User: A binder for this surface has to satisfy two demands at once: lysines that want negative or polar partners, and greasy and aromatic side chains that want to be covered. The target is putative toxin MJ0605 from Methanocaldococcus jannaschii, possibly one domain of it, and the binder is a 72-residue minibinder.

Target sequence: MKALLNKDIREEIQALIEIAEENLSAAKILFENKLYRDAVARAYYAIFHSAKALLLTKNLNPKKHAGVIKMFGLYFVNEGYIEEIYGRIITKSYNLRWKADYTTDKPTEEEAESIIYEAEMFVDRIKKALKEIL
Starting binder: GLEELAQNPGLDSMAKVADMAKSGELTKKQGLETLSKQLIVYDKSEDDDPEHEHAELQVFLDVFDEYRKENQ

In silico complex, binder last:
């Protein structure tokens, strides 16, 4: 019966995953050019948009960063649908991006490389979950 | 009461809820439920201050982490 998300929501989910993949590609290019602040920000946005896509499967559409992170934690990680490591990844990526955008602390090469790898894992994990739900 | 606090997403209000959960005046579950309601109100607001958002998220995560430790 209610396994059916309407066509508009499914299209939005797919669009968000495409945006996530675009941000991941941008993060890798920025990293190759040693732009670690920007690379970290793009890795975060890859995670952010893919998390938003997953939240739409439960008809959750938070507008703010905190809303996305909290609802992902509460409704996917805490309920056992997504492994706990991904809750740590989204929080880590948010904190790195926040520091990069709002403080003088610079991400290191190692931090940027690590979060890009984790963002790729995260997006792949979300795509797997979406394949099982949709 | 809790319902009145739940409708006020200000940092002072959220910090009060977190303190009540830490002290035992609320259970961690009650604190988390109240903070979650406050965050829904905040998410729909026109407040776009990144420092406020950052601080709110940290308050929520602190209580959320304690709740999960207790329920493992």
């Amino acid at each position: 019966m209610k396994a059916l998300l309407n066509k508009d929501i499914r299209e939005e989910i797919q669009a968000l995953i495409e945006i996530a993949e675009e941000n991941l590609s941008a993060a890798k290019i920025l990293f190759e050019n040693k732009l670690y602040r920007d690379a970290v920000a793009r890795a975060y946005y890859a995670i952010f948009h893919s998390a938003k896509a997953l939240l739409l499967t439960k008809n959750l559409n938070p507008k703010k960063h905190a809303g996305v992170i909290k609802m992902f934690g509460l409704y996917f990680v805490n309920e056992g649908y997504i492994e706990e490591i991904y809750g740590r990844i989204i929080t880590k990526s948010y904190n790195l991006r926040w520091k990069a955008d709002y403080t003088t602390d610079k991400p290191t090469e190692e931090e940027a490389e690590s979060i890009i790898y984790e963002a790729e894992m995260f997006v792949d994990r979300i795509k797997k979950a979406l394949k099982e739900i949709l | 009461g809790l319902e009145e606090l739940a409708q006020n997403p200000g940092l002072d209000s959220m910090a009060k809820v977190a303190d009540m959960a830490k002290s035992g005046e609320l259970t961690k579950k009650q604190g988390l439920e109240t903070l979650s309601k406050q965050l829904i109100v905040y998410d729909k607001s026109e407040d776009d201050d990144p420092e406020h958002e950052h601080a709110e998220l940290q308050v929520f995560l602190d209580v959320f982490d304690e709740y999960r430790k207790e329920n493992q």

Where are those features?

Expert: On the target, Lys63, Lys64 and Lys70 supply the positive charge, Ile69, Leu74, Tyr94, Trp98 and Tyr102 the greasy and aromatic surface, and Glu84 a negative spot. The binder covers them with helices 3 and 4 and the loop between. Every structure and every verdict here is computed; no laboratory measurement of affinity supports them.

User: Take the binder's Asp43 to Leu and Phe64 to Lys. Asp43, on helix 3, hydrogen-bonds to the backbone of target Lys63 and Lys64; Phe64, on helix 4, covers Gly73, Leu74 and Asn78. What happens?

Expert: This mutant is strongly disfavored by the calculation against the starting design, which stays the best design so far. The model no longer places the binder reliably, so new contacts can't be read. Probably the site misses an acid beside its lysines, a greasy ring beside Leu74, or both.

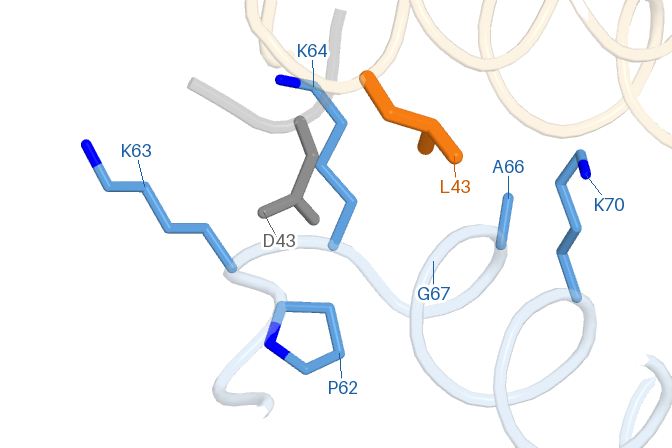
Binder mutation Asp43 to Leu near target Lys63 and Lys64, with the old side chain gray, the new one orange and the target's residues blue. In every panel, a dashed line is a polar contact in that particular model; the discussion ignores those that don't recur across predictions.

User: Next, Leu39 to Lys, Glu53 to Met and Tyr67 to His. Leu39 rests on target Lys70, Glu53 hydrogen-bonds to the backbone of His65 and Ala66, and Tyr67 only grazes Asn78.

Expert: The modelled interface deteriorates badly, and none of the three is kept. Again the pose is too uncertain to show contacts. Placing a lysine near Lys70 and removing Glu53's hydrogen bonds are both plausible causes, but they can't be separated.

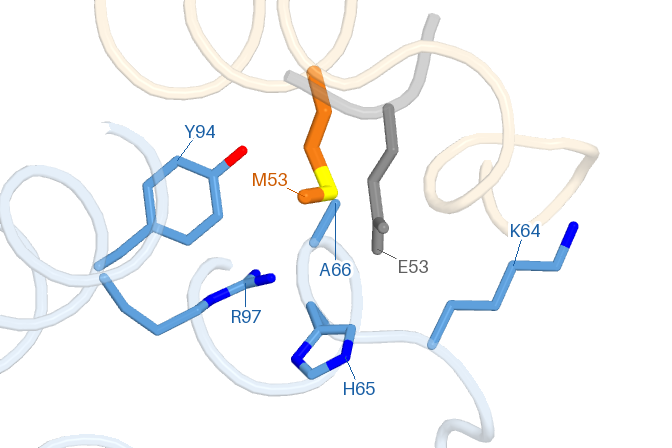
Binder mutation Glu53 to Met, drawn with target His65 and Ala66.

User: What about Ile40 to Asp with Lys44 to Glu? On helix 3, Ile40 just brushes target Met71, and Lys44 has no lasting contact.

Expert: That mutant is strongly favored by the calculation over the best design so far, so both mutations carry forward. Asp40 forms a salt bridge with target Lys70, while Glu44 only skims Lys63. Ser36 and Ser45 also gain hydrogen bonds to Lys70 and Lys64. Opposite charge at Lys70 is the likely reason, though the mutations came as a pair.

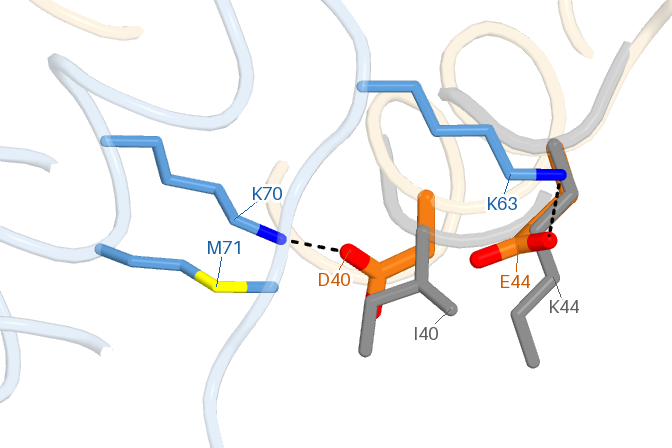
Binder mutations Ile40 to Asp and Lys44 to Glu, facing target Lys63, Lys70 and Met71.

User: On that background, try Ser36 to Thr, Glu46 to Asp and Phe64 to Trp. Ser36 hydrogen-bonds to target Lys70, Glu46 in the loop skims Lys64, and Phe64 covers Gly73, Leu74 and Asn78.

Expert: The modelled interface deteriorates badly, and the mutant is dropped. Thr36 touches Lys70 and Leu74 but has lost the hydrogen bonds; Asp46 behaves as Glu46 did. Trp64 reaches Val77 and Gly87 and hydrogen-bonds to Asn78, yet no longer covers Leu74. The contacts don't settle which change costs most.

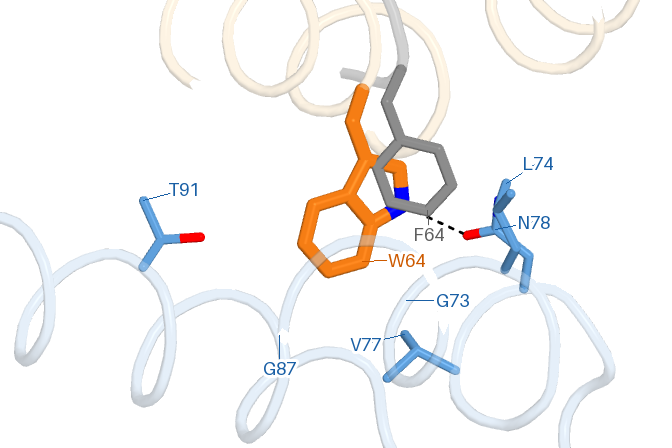
Binder mutation Phe64 to Trp among target Gly73, Leu74, Val77 and Asn78.

User: Would Leu32 to Lys and Asp43 to Gln do better? Leu32 has no steady contact in this model; Asp43 still holds the backbone of target Lys63 and Lys64.

Expert: No, this mutant is strongly disfavored by the calculation, and the best design so far stands. Lys32 finds no steady partner. Gln43 still hydrogen-bonds, now to the backbone of Lys64 and Gly67, but it has no negative charge to offer the lysines, which may be part of the cost.

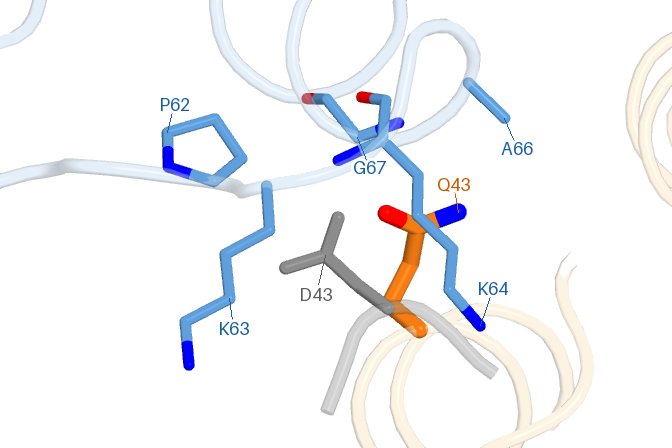
Binder mutation Asp43 to Gln beside target Lys63, Lys64 and Gly67.

User: Now Ala15 to Glu, Glu51 to Lys and Phe64 to Tyr. Ala15, on helix 2, has no steady contact; Glu51 only skims target Trp98; Phe64 covers Gly73, Leu74 and Asn78.

Expert: The modelled interface improves, and all three mutations are kept. Lys51 lies against Trp98, and Tyr64 stays on Gly73 and Leu74 while hydrogen-bonding to Gly73's backbone. Glu15 remains without contact. A ring that also carries a polar group seems to suit position 64, but credit can't be divided among the three.

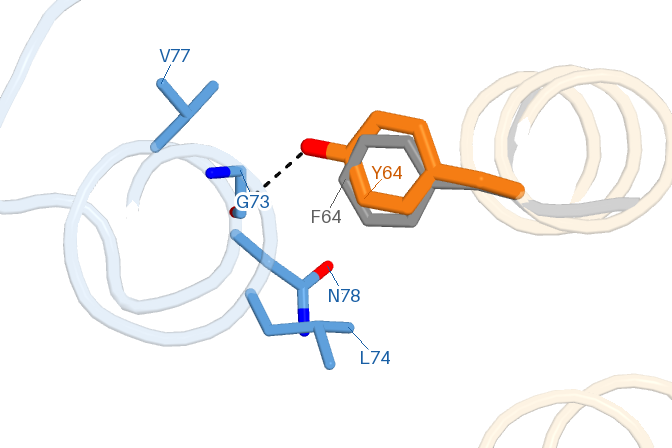
Binder mutation Phe64 to Tyr at target Gly73, Leu74, Val77 and Asn78.

User: Consider Glu56 to Ile and Phe60 to Trp, both on helix 4. Glu56 touches nothing steadily, and Phe60 covers target Lys70 and Leu74.

Expert: The pair is favored by the calculation, and both mutations join the best design so far. Trp60 covers the same two residues, Ile56 still has no steady contact, and Ser36 keeps only its backbone hydrogen bond to Lys70. Trp60's larger aromatic surface may help, but the contact list barely explains the gain.

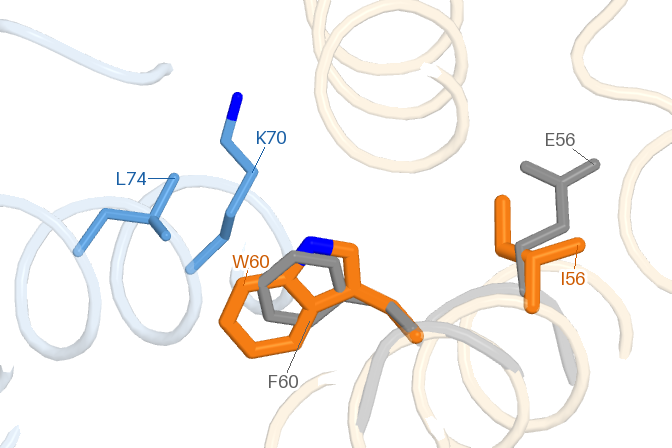
Binder mutations Phe60 to Trp and Glu56 to Ile near target Lys70 and Leu74.

User: Suppose Lys51 becomes Phe and Gln72 becomes Lys. Lys51 lies on target Trp98, and Gln72 hydrogen-bonds to Glu84.

Expert: The calculation is indifferent: this mutant comes out about level, so the best design so far is unchanged. Phe51 covers both Trp98 and Tyr102, but Lys72 has no steady contact. Perhaps added aromatic contact offsets the lost hydrogen bond.

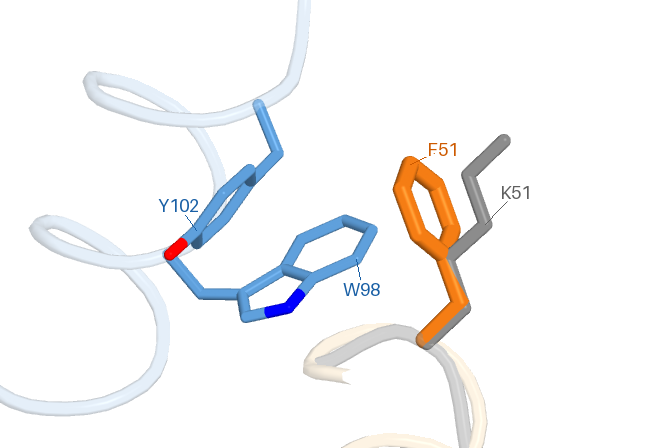
Binder mutation Lys51 to Phe against target Trp98 and Tyr102.

User: And Leu32 to Phe, Lys51 to Glu and Gln58 to Asn? Here Leu32 rests on target Leu74, Lys51 on Trp98, and Gln58 hydrogen-bonds to Asn95.

Expert: The modelled interface deteriorates, so none is kept. Phe32 still covers Leu74 and Asn58 still hydrogen-bonds to Asn95, but Glu51 merely skims Trp98. That thinner cover is one likely cost; Ser36 also loses its hydrogen bond to Lys70.

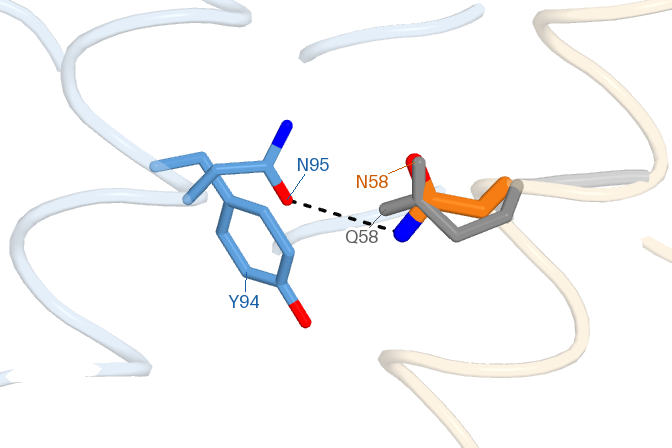
Binder mutation Gln58 to Asn beside target Tyr94 and Asn95.

User: How does Leu32 to Met with Asp43 to Ala fare? Leu32 sits on target Leu74, and Asp43 binds the backbone of Lys63 and Lys64.

Expert: It is disfavored by the calculation and set aside. Met32 keeps the Leu74 contact, whereas Ala43 only grazes Lys64. Ser45 and Arg68 also lose hydrogen bonds to Lys64 and Asn78. Alanine can supply neither the charge nor the hydrogen bonds of Asp43, a likely part of the loss.

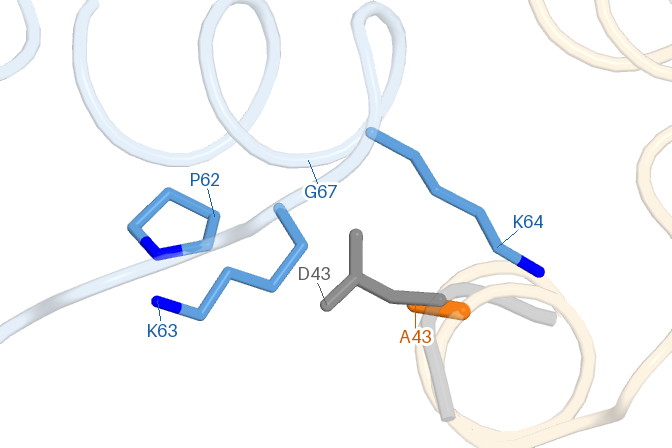
Binder mutation Asp43 to Ala near target Pro62, Lys63 and Lys64.

User: Try more grease on helix 4: Pro50 to Phe, Gln58 to Phe and Leu61 to Met. Pro50 touches target Tyr102, Gln58 hydrogen-bonds to Asn95, and Leu61 covers Thr91.

Expert: The modelled interface deteriorates, and the best design so far stays put. Phe50 gains Trp98 beside Tyr102, and Met61 keeps Thr91, but Phe58 has no steady contact. Losing the polar partner for Asn95 may outweigh the extra aromatic cover.

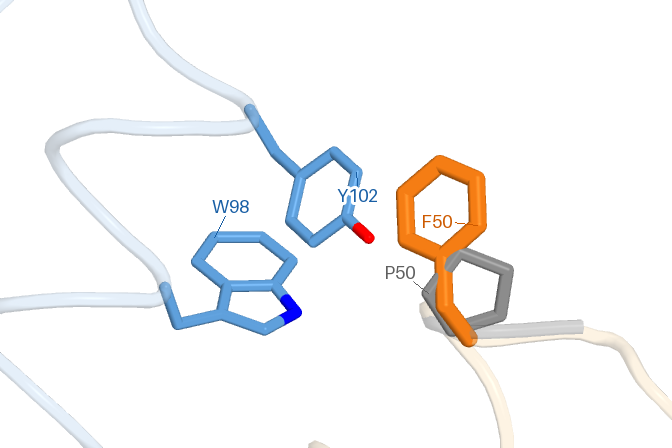
Binder mutation Pro50 to Phe over target Trp98 and Tyr102.

User: What of Leu32 to Phe, Gln58 to Asn and Asp65 to Glu? Leu32 covers target Leu74, Gln58 hydrogen-bonds to Asn95, and Asp65 has no steady contact.

Expert: This mutant, too, is disfavored by the calculation and is not kept. Phe32 holds Leu74, but Asn58 only grazes Asn95, and Glu65 comes near Glu84, where like charges should repel. Gln72's hydrogen bond to Glu84 disappears as well.

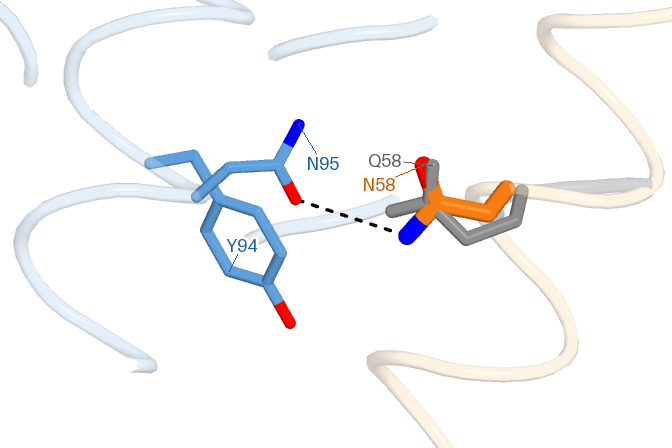
Binder mutation Gln58 to Asn, in the mutant with Phe32 and Glu65, beside target Tyr94 and Asn95.

User: Now Ser36 to Tyr and Arg68 to Asp. Ser36's backbone hydrogen-bonds to target Lys70; Arg68 hydrogen-bonds to Asn78 and forms a salt bridge with Glu84.

Expert: The modelled interface deteriorates badly, and neither is kept. Tyr36 covers Lys70 and Leu74, but Asp68 faces Glu84 with the same charge. Swapping attraction for repulsion is a likely cause, although Tyr36 may contribute.

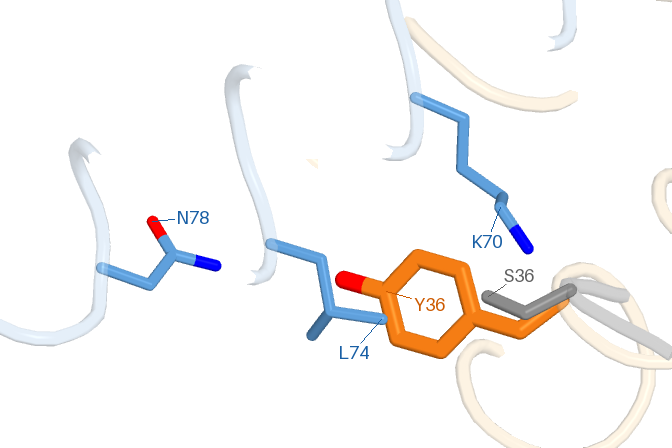
Binder mutation Ser36 to Tyr at target Lys70, Leu74 and Asn78.

User: Could Leu32 to Trp and Gln58 to Phe work together? Leu32 lies on target Leu74, and Gln58 hydrogen-bonds to Asn95.

Expert: The calculation strongly disfavors them, so the best design so far remains. Trp32 still covers Leu74, and Phe58 does find Thr91, Tyr94 and Asn95, but without the hydrogen bond. Arg68 also lets go of Asn78. Contact area alone evidently doesn't secure a better prediction here.

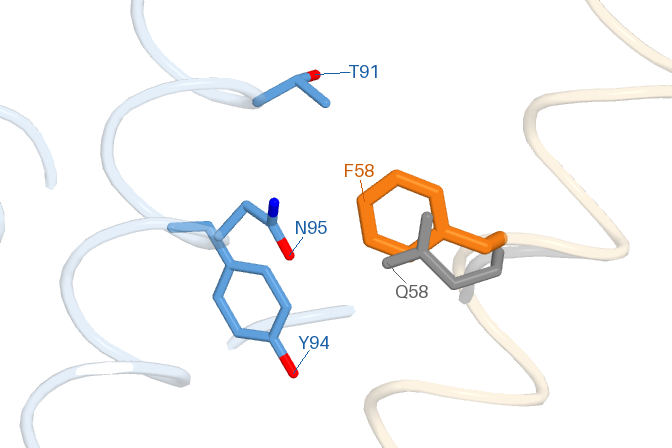
Binder mutation Gln58 to Phe among target Thr91, Tyr94 and Asn95.

User: Then Leu39 to Lys with Leu57 to Ile? Leu39 covers target Lys70, and Leu57 covers Ala66, Ile69 and Tyr94.

Expert: The modelled interface deteriorates badly; both are dropped. Yet the contacts look richer: Lys39 hydrogen-bonds to Ala66's backbone, and Ile57 adds His65. Like charge between Lys39 and Lys70 may be the hidden cost, but the contacts don't prove it.

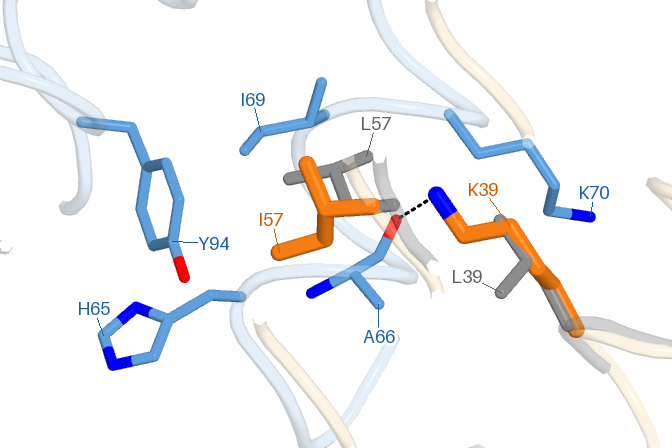
Binder mutations Leu57 to Ile and Leu39 to Lys near target His65, Ala66, Ile69, Lys70 and Tyr94.

User: And Asp43 to Val with Tyr67 to Val? Asp43 holds the backbone of target Lys63 and Lys64, and Tyr67 grazes Asn78.

Expert: This mutant is disfavored by the calculation and not carried forward. Val43 touches only Gly67, and Val67 has no steady contact. Ser36 and Ser45 also lose hydrogen bonds to Lys70 and Lys64. A greasy side chain can't replace Asp43's charge or hydrogen bonds, which probably hurts.

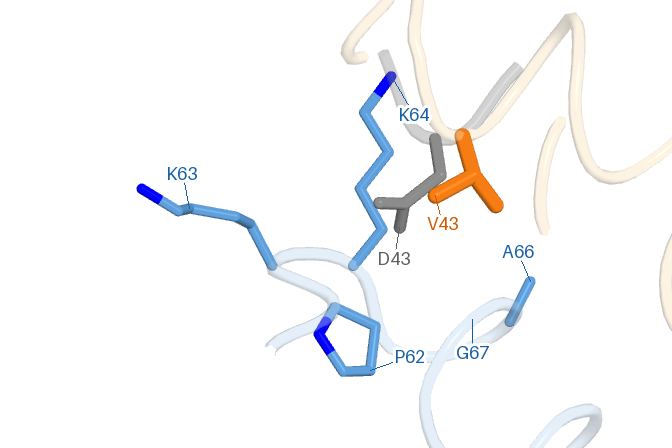
Binder mutation Asp43 to Val near target Lys63, Lys64 and Gly67.

User: Which design ends up best?

Expert: The one carrying Glu15, Asp40, Glu44, Lys51, Ile56, Trp60 and Tyr64. It is strongly favored by the calculation over the start, with a confidently modelled interface.

Best design: GLEELAQNPGLDSMEKVADMAKSGELTKKQGLETLSKQLDVYDESEDDDPKHEHAILQVWLDVYDEYRKENQ

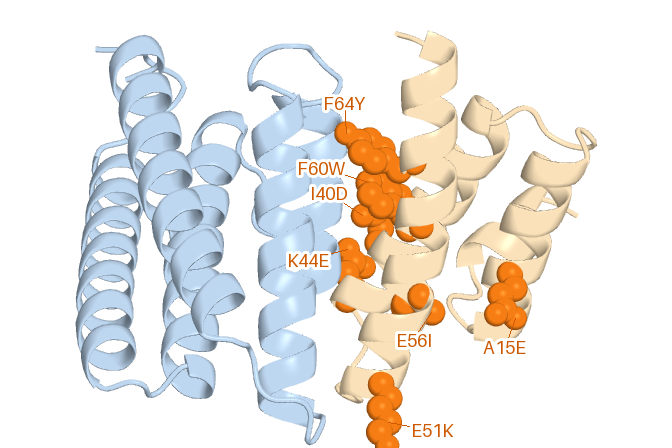
The whole final complex, target pale blue and binder pale orange, with side chains that differ from the start as orange spheres.

User: So what does this target want from a binder?

Expert: The predictions favor acids facing the lysines: Asp43 at Lys63 and Lys64, where Leu, Gln, Ala and Val all came in losing mutants, and Asp40 at Lys70. They favor greasy cover around Leu74 and Lys70, from Leu32, Leu39 and Trp60, with Tyr at 64, where mutants with Lys or Trp fared much worse.

Near Trp98, Lys51 or Phe51 looks better than Glu. Gln58 suits Asn95; mutants with Asn or Phe there all lost. Arg68 suits Glu84.

Avoid lysine at 39, acids near Glu84, and trading hydrogen bonds for bulk. Most mutations were tested in company, so these are preferences of the model, not proven rules for each residue.